Designing a minibinder against a Lactobacillales acetyltransferase

Target acetyltransferase: MSNYKNRQLLNEINSSNIEQSEKNQKIKELLNVNENLYVTIESPFYFDCGTNIHFSGFFHANMNCTFLDYGDIFFGKNVILGPGVSIYTVNHSLEPAKRFSLEAGTVTIGDNVWIGGSSVINPGITVGNNSVIASGSVVTKSVPENVLVGGNPAKIIKIL

Starting minibinder, 63 residues: GDDDDDEEDLELELEIKEEMQEMLESFQKELKVMKKNGESPEAIEDMKEMLEVMEKELEALPN

In silico complex, binder last:
Amino acid sequence: MSNYKNRQLLNEINSSNIEQSEKNQKIKELLNVNENLYVTIESPFYFDCGTNIHFSGFFHANMNCTFLDYGDIFFGKNVILGPGVSIYTVNHSLEPAKRFSLEAGTVTIGDNVWIGGSSVINPGITVGNNSVIASGSVVTKSVPENVLVGGNPAKIIKIL
Amino acid sequence: GDDDDDEEDLELELEIKEEMQEMLESFQKELKVMKKNGESPEAIEDMKEMLEVMEKELEALPN
Repeated sequence: MSNYKNRQLLNEINSSNIEQSEKNQKIKELLNVNENLYVTIESPFYFDCGTNIHFSGFFHANMNCTFLDYGDIFFGKNVILGPGVSIYTVNHSLEPAKRFSLEAGTVTIGDNVWIGGSSVINPGITVGNNSVIASGSVVTKSVPENVLVGGNPAKIIKIL
Repeated sequence: GDDDDDEEDLELELEIKEEMQEMLESFQKELKVMKKNGESPEAIEDMKEMLEVMEKELEALPN
């Protein structure tokens, strides 16, 4: 299973003192990103698998982001994550009798999306094109296109 | 009530606008570095497109 090897490589990247541009190259190799895409993730960052994060174009994530990619995470083009953003594709069941079971839900982030720092995207969420998630938000329902949402739970603040 | 929500909403809009403006400036500087370092034409074009999108999104947010 490659997940253990991927986490070992991730830990080496996060703990290294090499330049960020060299880290970005190693990160793209680790995540199997098309080398022609501008994809940067500031270290440290974290994932559980490293094999289920999919990029379509420009992507930038600031430091301390977490990608629980047990399920799939799809990013459109022109996506920016502030520091400390968490994207979860997995949770434990809300039913106490099933608490050991993992429940997965694909997360899909559209084109031209900005996710403010310290925000959380829960499993199964779709964020529509051109939408903005204000810093510190907890997104519990899918977000339509062309809106600004914010808060915990996040609500629509404005149509853009 | 509604008045409190409007003030909180406006504060969030202004905060994200400031963050986007700072990131826009950072990416403008990064574009210059990408050109000097000979990044691929595709990566440079991706950055230019992103900068255009950020400028449009900033215009949609309050001053």

The site on the target combined strands and loops. The strands displayed H60, I80, W114, V132, L148, I157 and K158, a largely hydrophobic set. The loops added the nonpolar or aromatic L37, Y38, F58 and A134, along with polar residues such as N36, E42, N62, K77, N78 and S135.

All structures and effects on binding described here were computed, so they are plausible estimates rather than measurements. Each variant was made from the current lead and compared with it. The first lead was the starting design, which had two helices and could not be placed on the target with confidence.

Variant 1. D9W/M47R was predicted to impair binding. The swaps replaced an acid in the binder's first helix with a bulky aromatic ring, and a hydrophobic methionine in its second helix with a positively charged arginine. Neither the starting design nor the variant had a reliable placement, so there were no contacts to explain the result, and the two effects could not be separated. The starting design remained the lead.

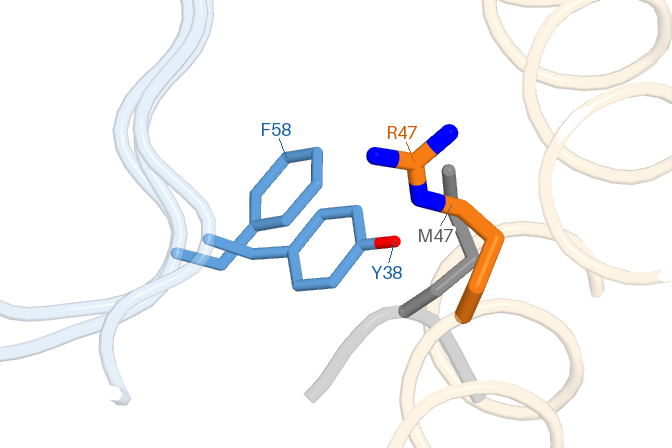
The binder's M47R swap near target Y38 and F58, with the old side chain in gray, the new one in orange and target residues in blue. These views use one predicted model apiece and draw its polar contacts as dashes; the discussion ignores those that don't recur across predictions.

Variant 2. With A43L, the modelled interaction got stronger. The binder now had a credible placement, in which L43 of the second helix lay against target L37 and Y38. Alanine offers only a methyl group, whereas leucine can reach across a gap and cover nonpolar surface. That extra reach probably gave the helix a foothold on this target loop. The variant became the current lead.

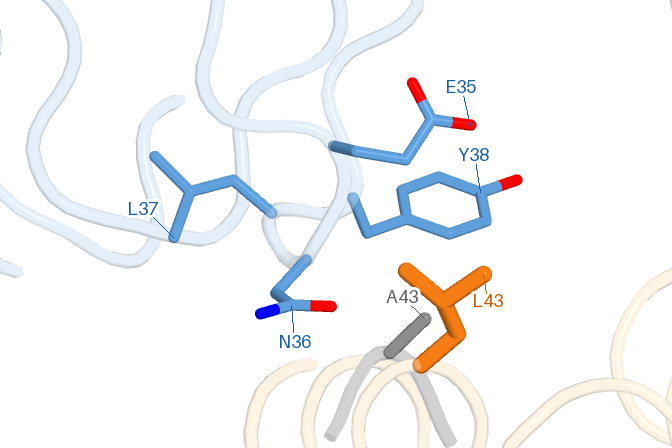
The binder's A43L swap beside target E35, N36, L37 and Y38.

Variant 3. F27M/L43F brought a predicted loss. In the lead, F27 of the binder's first helix rested on target F58, H60 and I80, while L43 met target L37 and Y38. After the swaps, the binder could no longer be placed reliably. Methionine may have been a poor substitute for a flat ring among aromatic neighbours, or phenylalanine may have been too bulky at position 43, but neither swap was tested alone. Both were discarded.

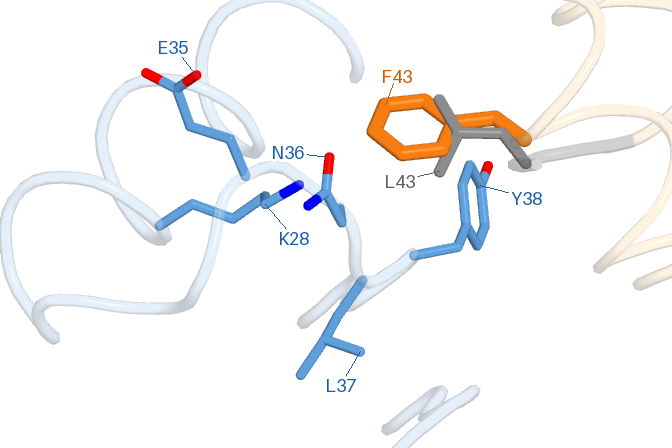
The binder's L43F swap, shown with target K28, E35, N36, L37 and Y38.

Variant 4. Predicted binding was greatly improved by S26R. The serine, in the binder's first helix, had made no consistent contact with the target, whereas arginine formed a salt bridge with target E42. Its long side chain and positively charged tip apparently reached an acid that serine could neither touch nor complement. R26 joined L43 in the current lead.

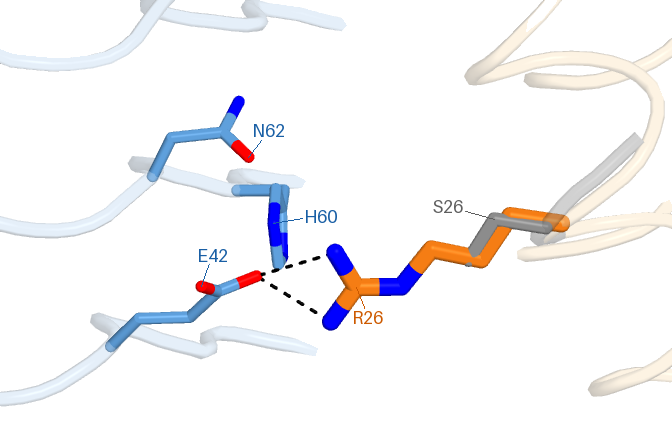
The binder's S26R swap with target E42, H60 and N62.

Variant 5. M50V gave a predicted gain. In the binder's second helix, methionine had contacted target F58, N78 and I80, and the shorter valine kept only F58 and N78. Farther along the binder, the backbone of A60 gained a hydrogen bond to target K158. A compact side chain may have let the helix settle more comfortably, although the contacts did not establish this. The swap was carried forward.

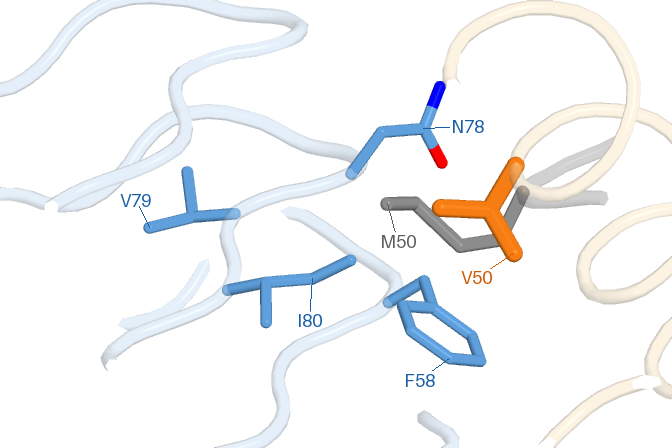
The binder's M50V swap among target F58, N78, V79 and I80.

Variant 6. L61V made the modelled interaction much weaker. L61, in the tail after the binder's second helix, had only grazed target L148 and K158, and valine brushed target L160 instead. The neighbouring binder residue A60 moved against L160 and lost its backbone hydrogen bond to K158. The shorter, beta-branched side chain may have repositioned the tail, but such light contacts did not fully account for so large an effect. The lead kept L61.

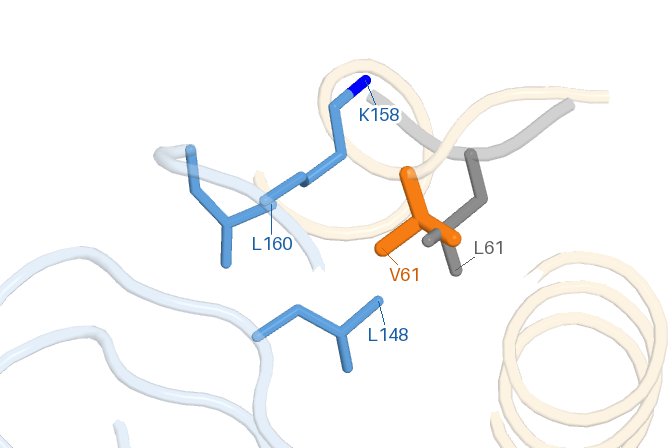
The binder's L61V swap near target L148, K158 and L160.

Variant 7. I16G was predicted to impair binding severely. The isoleucine had projected from the binder's first helix onto target W114 and A134, and with glycine the complex lost its well-defined arrangement. Glycine has no side chain to cover this hydrophobic patch, and its flexibility also tends to destabilize helices. Either effect, or both, could have caused the loss. I16 was retained.

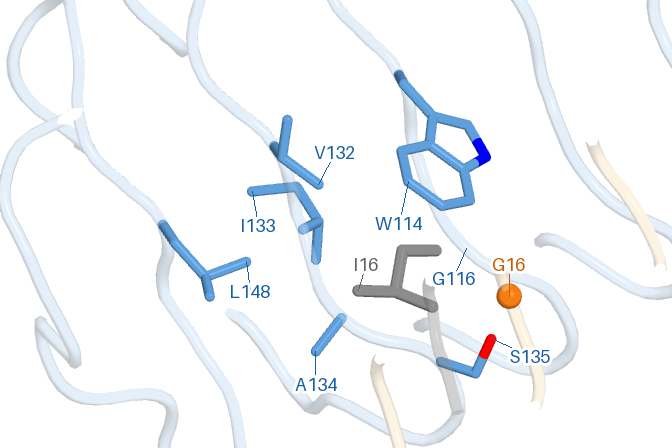
The binder's I16G swap with surrounding target residues, including W114, V132, A134 and L148.

Variant 8. With D9P, predicted binding was reduced. D9, early in the binder's first helix, had formed a salt bridge with target K155 and leaned against target I157. Proline lost the bridge and kept only a faint contact with I157. It also constrains the backbone, so the loss could have reflected a change in helix geometry as well as the missing contacts. The lead was unaltered.

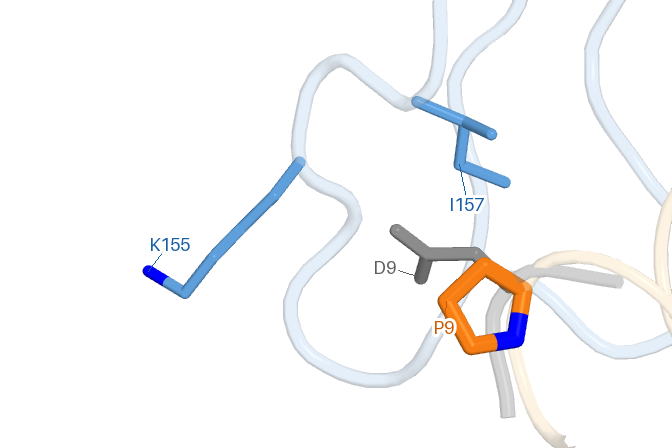
The binder's D9P swap beside target K155 and I157.

Variant 9. D2W left predicted binding essentially unchanged. Position 2 lay in the loop at the start of the binder, where neither aspartate nor tryptophan engaged the target consistently. A large hydrophobic group evidently offered little without a surface to rest on. Elsewhere, binder E19 gained contact with target G116, and binder D9 lost its salt bridge to target K155, suggesting that this bridge alone did not explain the effect of D9P. The swap was not adopted.

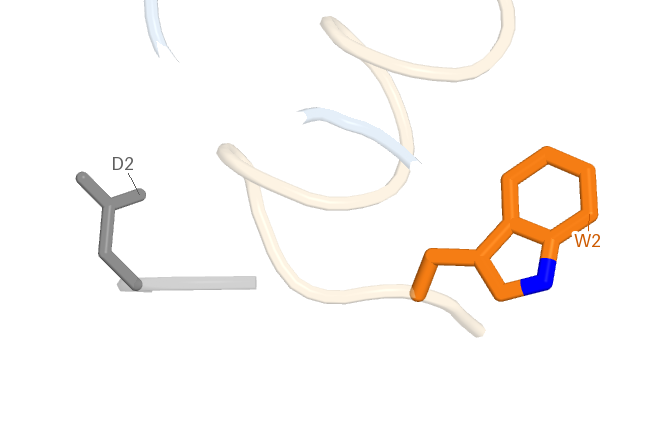
The binder's D2W swap, with the old binder laid onto the new pose and no target residue close enough to draw.

Variant 10. E13V produced no clear predicted gain or loss. The glutamate, in the binder's first helix, had lain along target L148, I157 and K158 and formed a salt bridge with K158. Valine made only glancing contact with L148 and I157. The binder's far end also rearranged: A60 lost its hydrogen bond to target K158 but met L160, while binder L61 and P62 settled against target L148 and K158, respectively. These new contacts may have offset the losses. The lead kept E13.

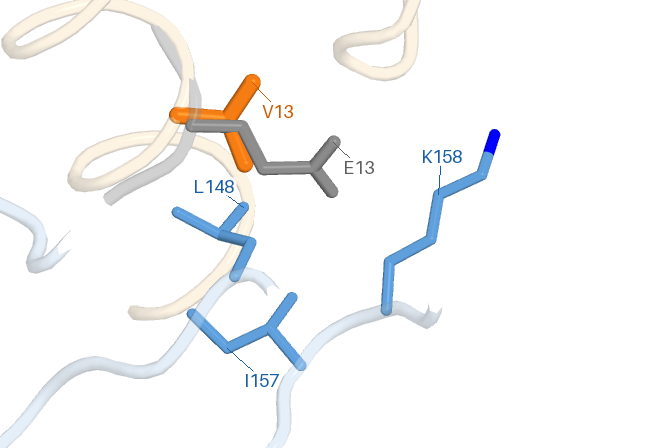
The binder's E13V swap with target L148, I157 and K158.

Variant 11. A large predicted loss followed E30P. Both glutamate and proline made only marginal contact with target Y38, but two hydrogen bonds disappeared elsewhere, from binder R26 to target N62 and from binder E49 to target N78. Position 30 lay within the first helix, where proline cannot donate the usual backbone hydrogen bond. A distorted helix probably displaced other interface residues. The variant was set aside.

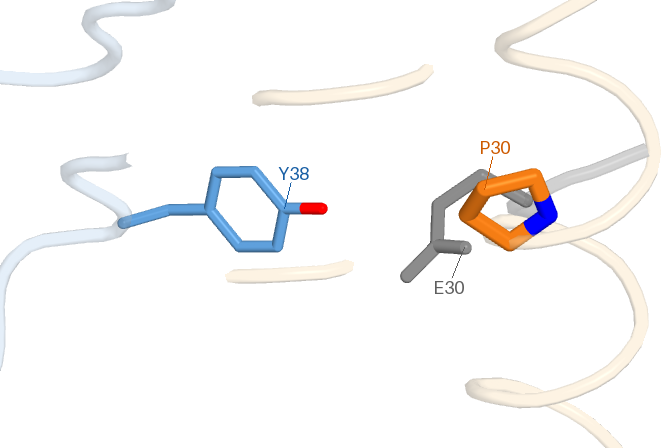
The binder's E30P swap near target Y38.

Variant 12. The modelled interaction was about as strong with E15A as without it. This position in the binder's first helix only skimmed target S135 before and after the swap, and binder E19 picked up a contact with target G116. The glutamate seemed to contribute little, and alanine is well suited to a helix, which would explain the tolerance. The current lead stayed in place.

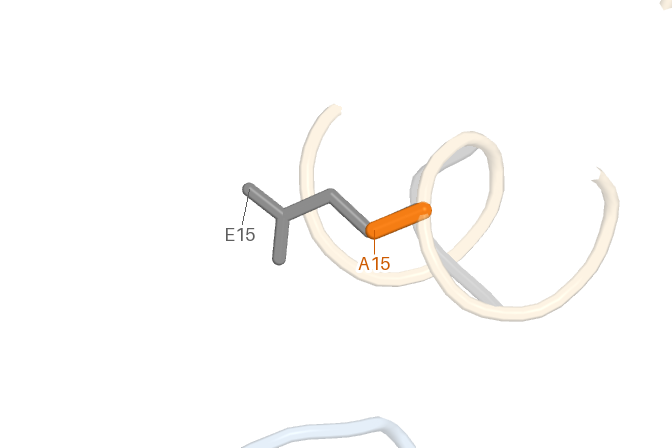
The binder's E15A swap, with no target residue near enough to be shown.

Variant 13. R26Q weakened the modelled interaction. The binder's arginine had made a salt bridge with target E42 and a hydrogen bond with target N62. Glutamine, shorter and uncharged, made neither and only brushed target E42 and H60. A new contact between binder E19 and target G116 did not compensate. Together with the earlier serine, this suggested that position 26 needed reach and positive charge, and that polarity alone was insufficient. R26 was kept.

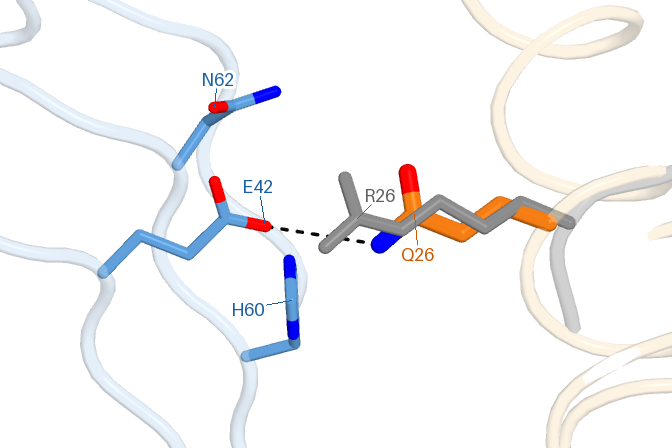
The binder's R26Q swap with target E42, H60 and N62.

Variant 14. L12M had no appreciable effect on predicted binding. Leucine in the binder's first helix had covered target G150 and I157, and methionine kept both contacts while also reaching target A134. The patch appeared to accept either of these similarly sized hydrophobic side chains, and the added contact brought no evident benefit. The lead retained L12.

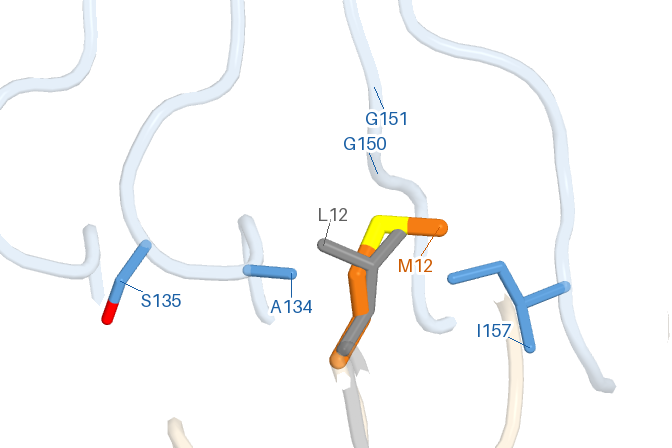
The binder's L12M swap among target A134, S135, G150, G151 and I157.

Variant 15. Predicted binding fell sharply with G1W/E19D. The binder's first residue had no lasting target contact as either glycine or tryptophan. E19, in the first helix, had hydrogen-bonded to target S135 and to the backbone of target G117. Aspartate, with the same charge but one methylene fewer, lost both bonds and made only slight contact with target W114 and S135. Binder I16 also lost its contact with target A134. The shortened acid was the likelier cause, although the paired swaps left this unproven. Neither was kept.

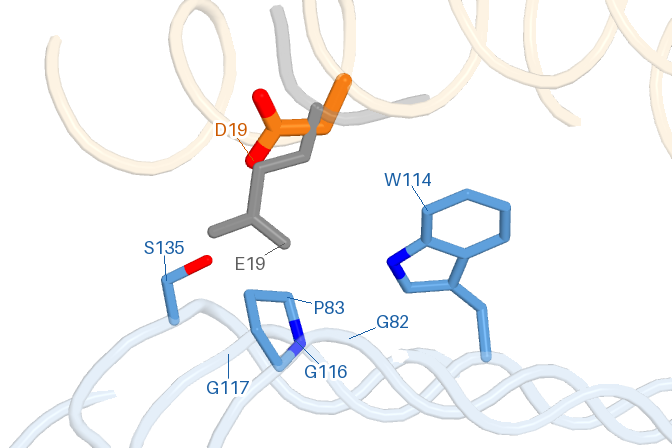
The binder's E19D swap with nearby target residues, including W114, G116, G117 and S135.

Variant 16. M20I/D46Q was predicted to improve binding. In the binder's first helix, isoleucine preserved the contact that methionine had made with target W114. In the second helix, D46 had scarcely reached target F58 and N78, whereas Q46 hydrogen-bonded to the backbone of target N36 and Y38 and lay against L37, Y38 and F58. Glutamine is longer and neutral, and its amide can both donate and accept hydrogen bonds, which plausibly suited this loop. Binder E49 and V53 also gained contact with target N78, and binder V50 with target I80, while binder R26 lost its hydrogen bond to target N62. The larger change in contacts was at position 46, but neither swap was isolated. Both were carried forward.

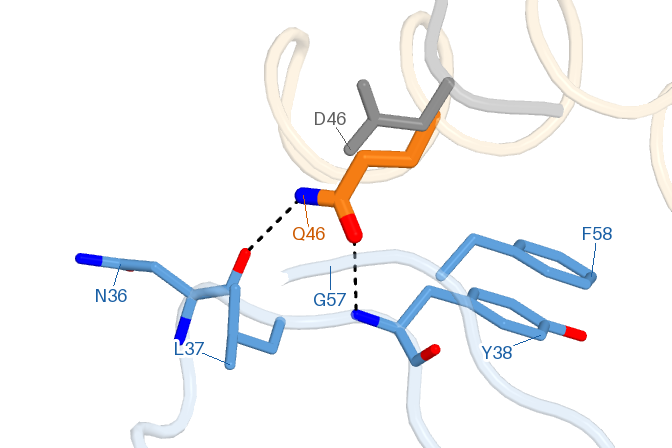
The binder's D46Q swap beside target N36, L37, Y38, G57 and F58.

This last variant was the best design overall. It carried M20I/S26R/A43L/D46Q/M50V, had a confidently modelled interface, and was predicted to bind far better than the starting design.

Final minibinder: GDDDDDEEDLELELEIKEEIQEMLERFQKELKVMKKNGESPELIEQMKEVLEVMEKELEALPN

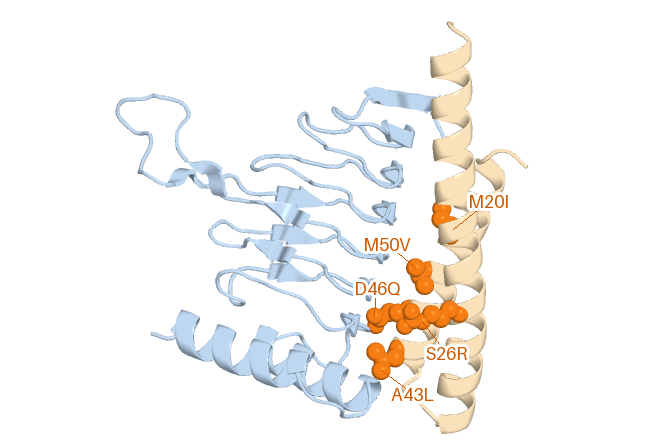
The whole final complex, with the target in pale blue, the binder in pale orange and the side chains that differ from the start as orange spheres.

For this target, the predictions favored two helices presenting a broad hydrophobic face with well-placed polar contacts. On the binder's first helix, this meant a substantial hydrophobic side chain at 16, where isoleucine met target W114, V132 and A134, and leucine or methionine at 12 against target G150 and I157. Binder I20 and M23 also covered target W114, and binder F27 met target F58, H60 and I80, although these were not tested individually. On the second helix, the predictions favored leucine at 43 against target L37 and Y38, and compact valine at 50 against target F58, N78 and I80. Binder M47 and M54 extended that face.

The favored polar residues were those long enough to reach a partner. The clearest case was arginine at binder position 26, paired with target E42. Glutamate at 19, directed at target S135, and glutamine at 46, bonded to the backbone of target N36 and Y38, were supported only by paired swaps. The swaps at binder positions 2, 13 and 15 made little predicted difference. The predictions argued against glycine at 16, proline at 9 or 30, a shorter neutral residue at 26, and valine in place of leucine at 61.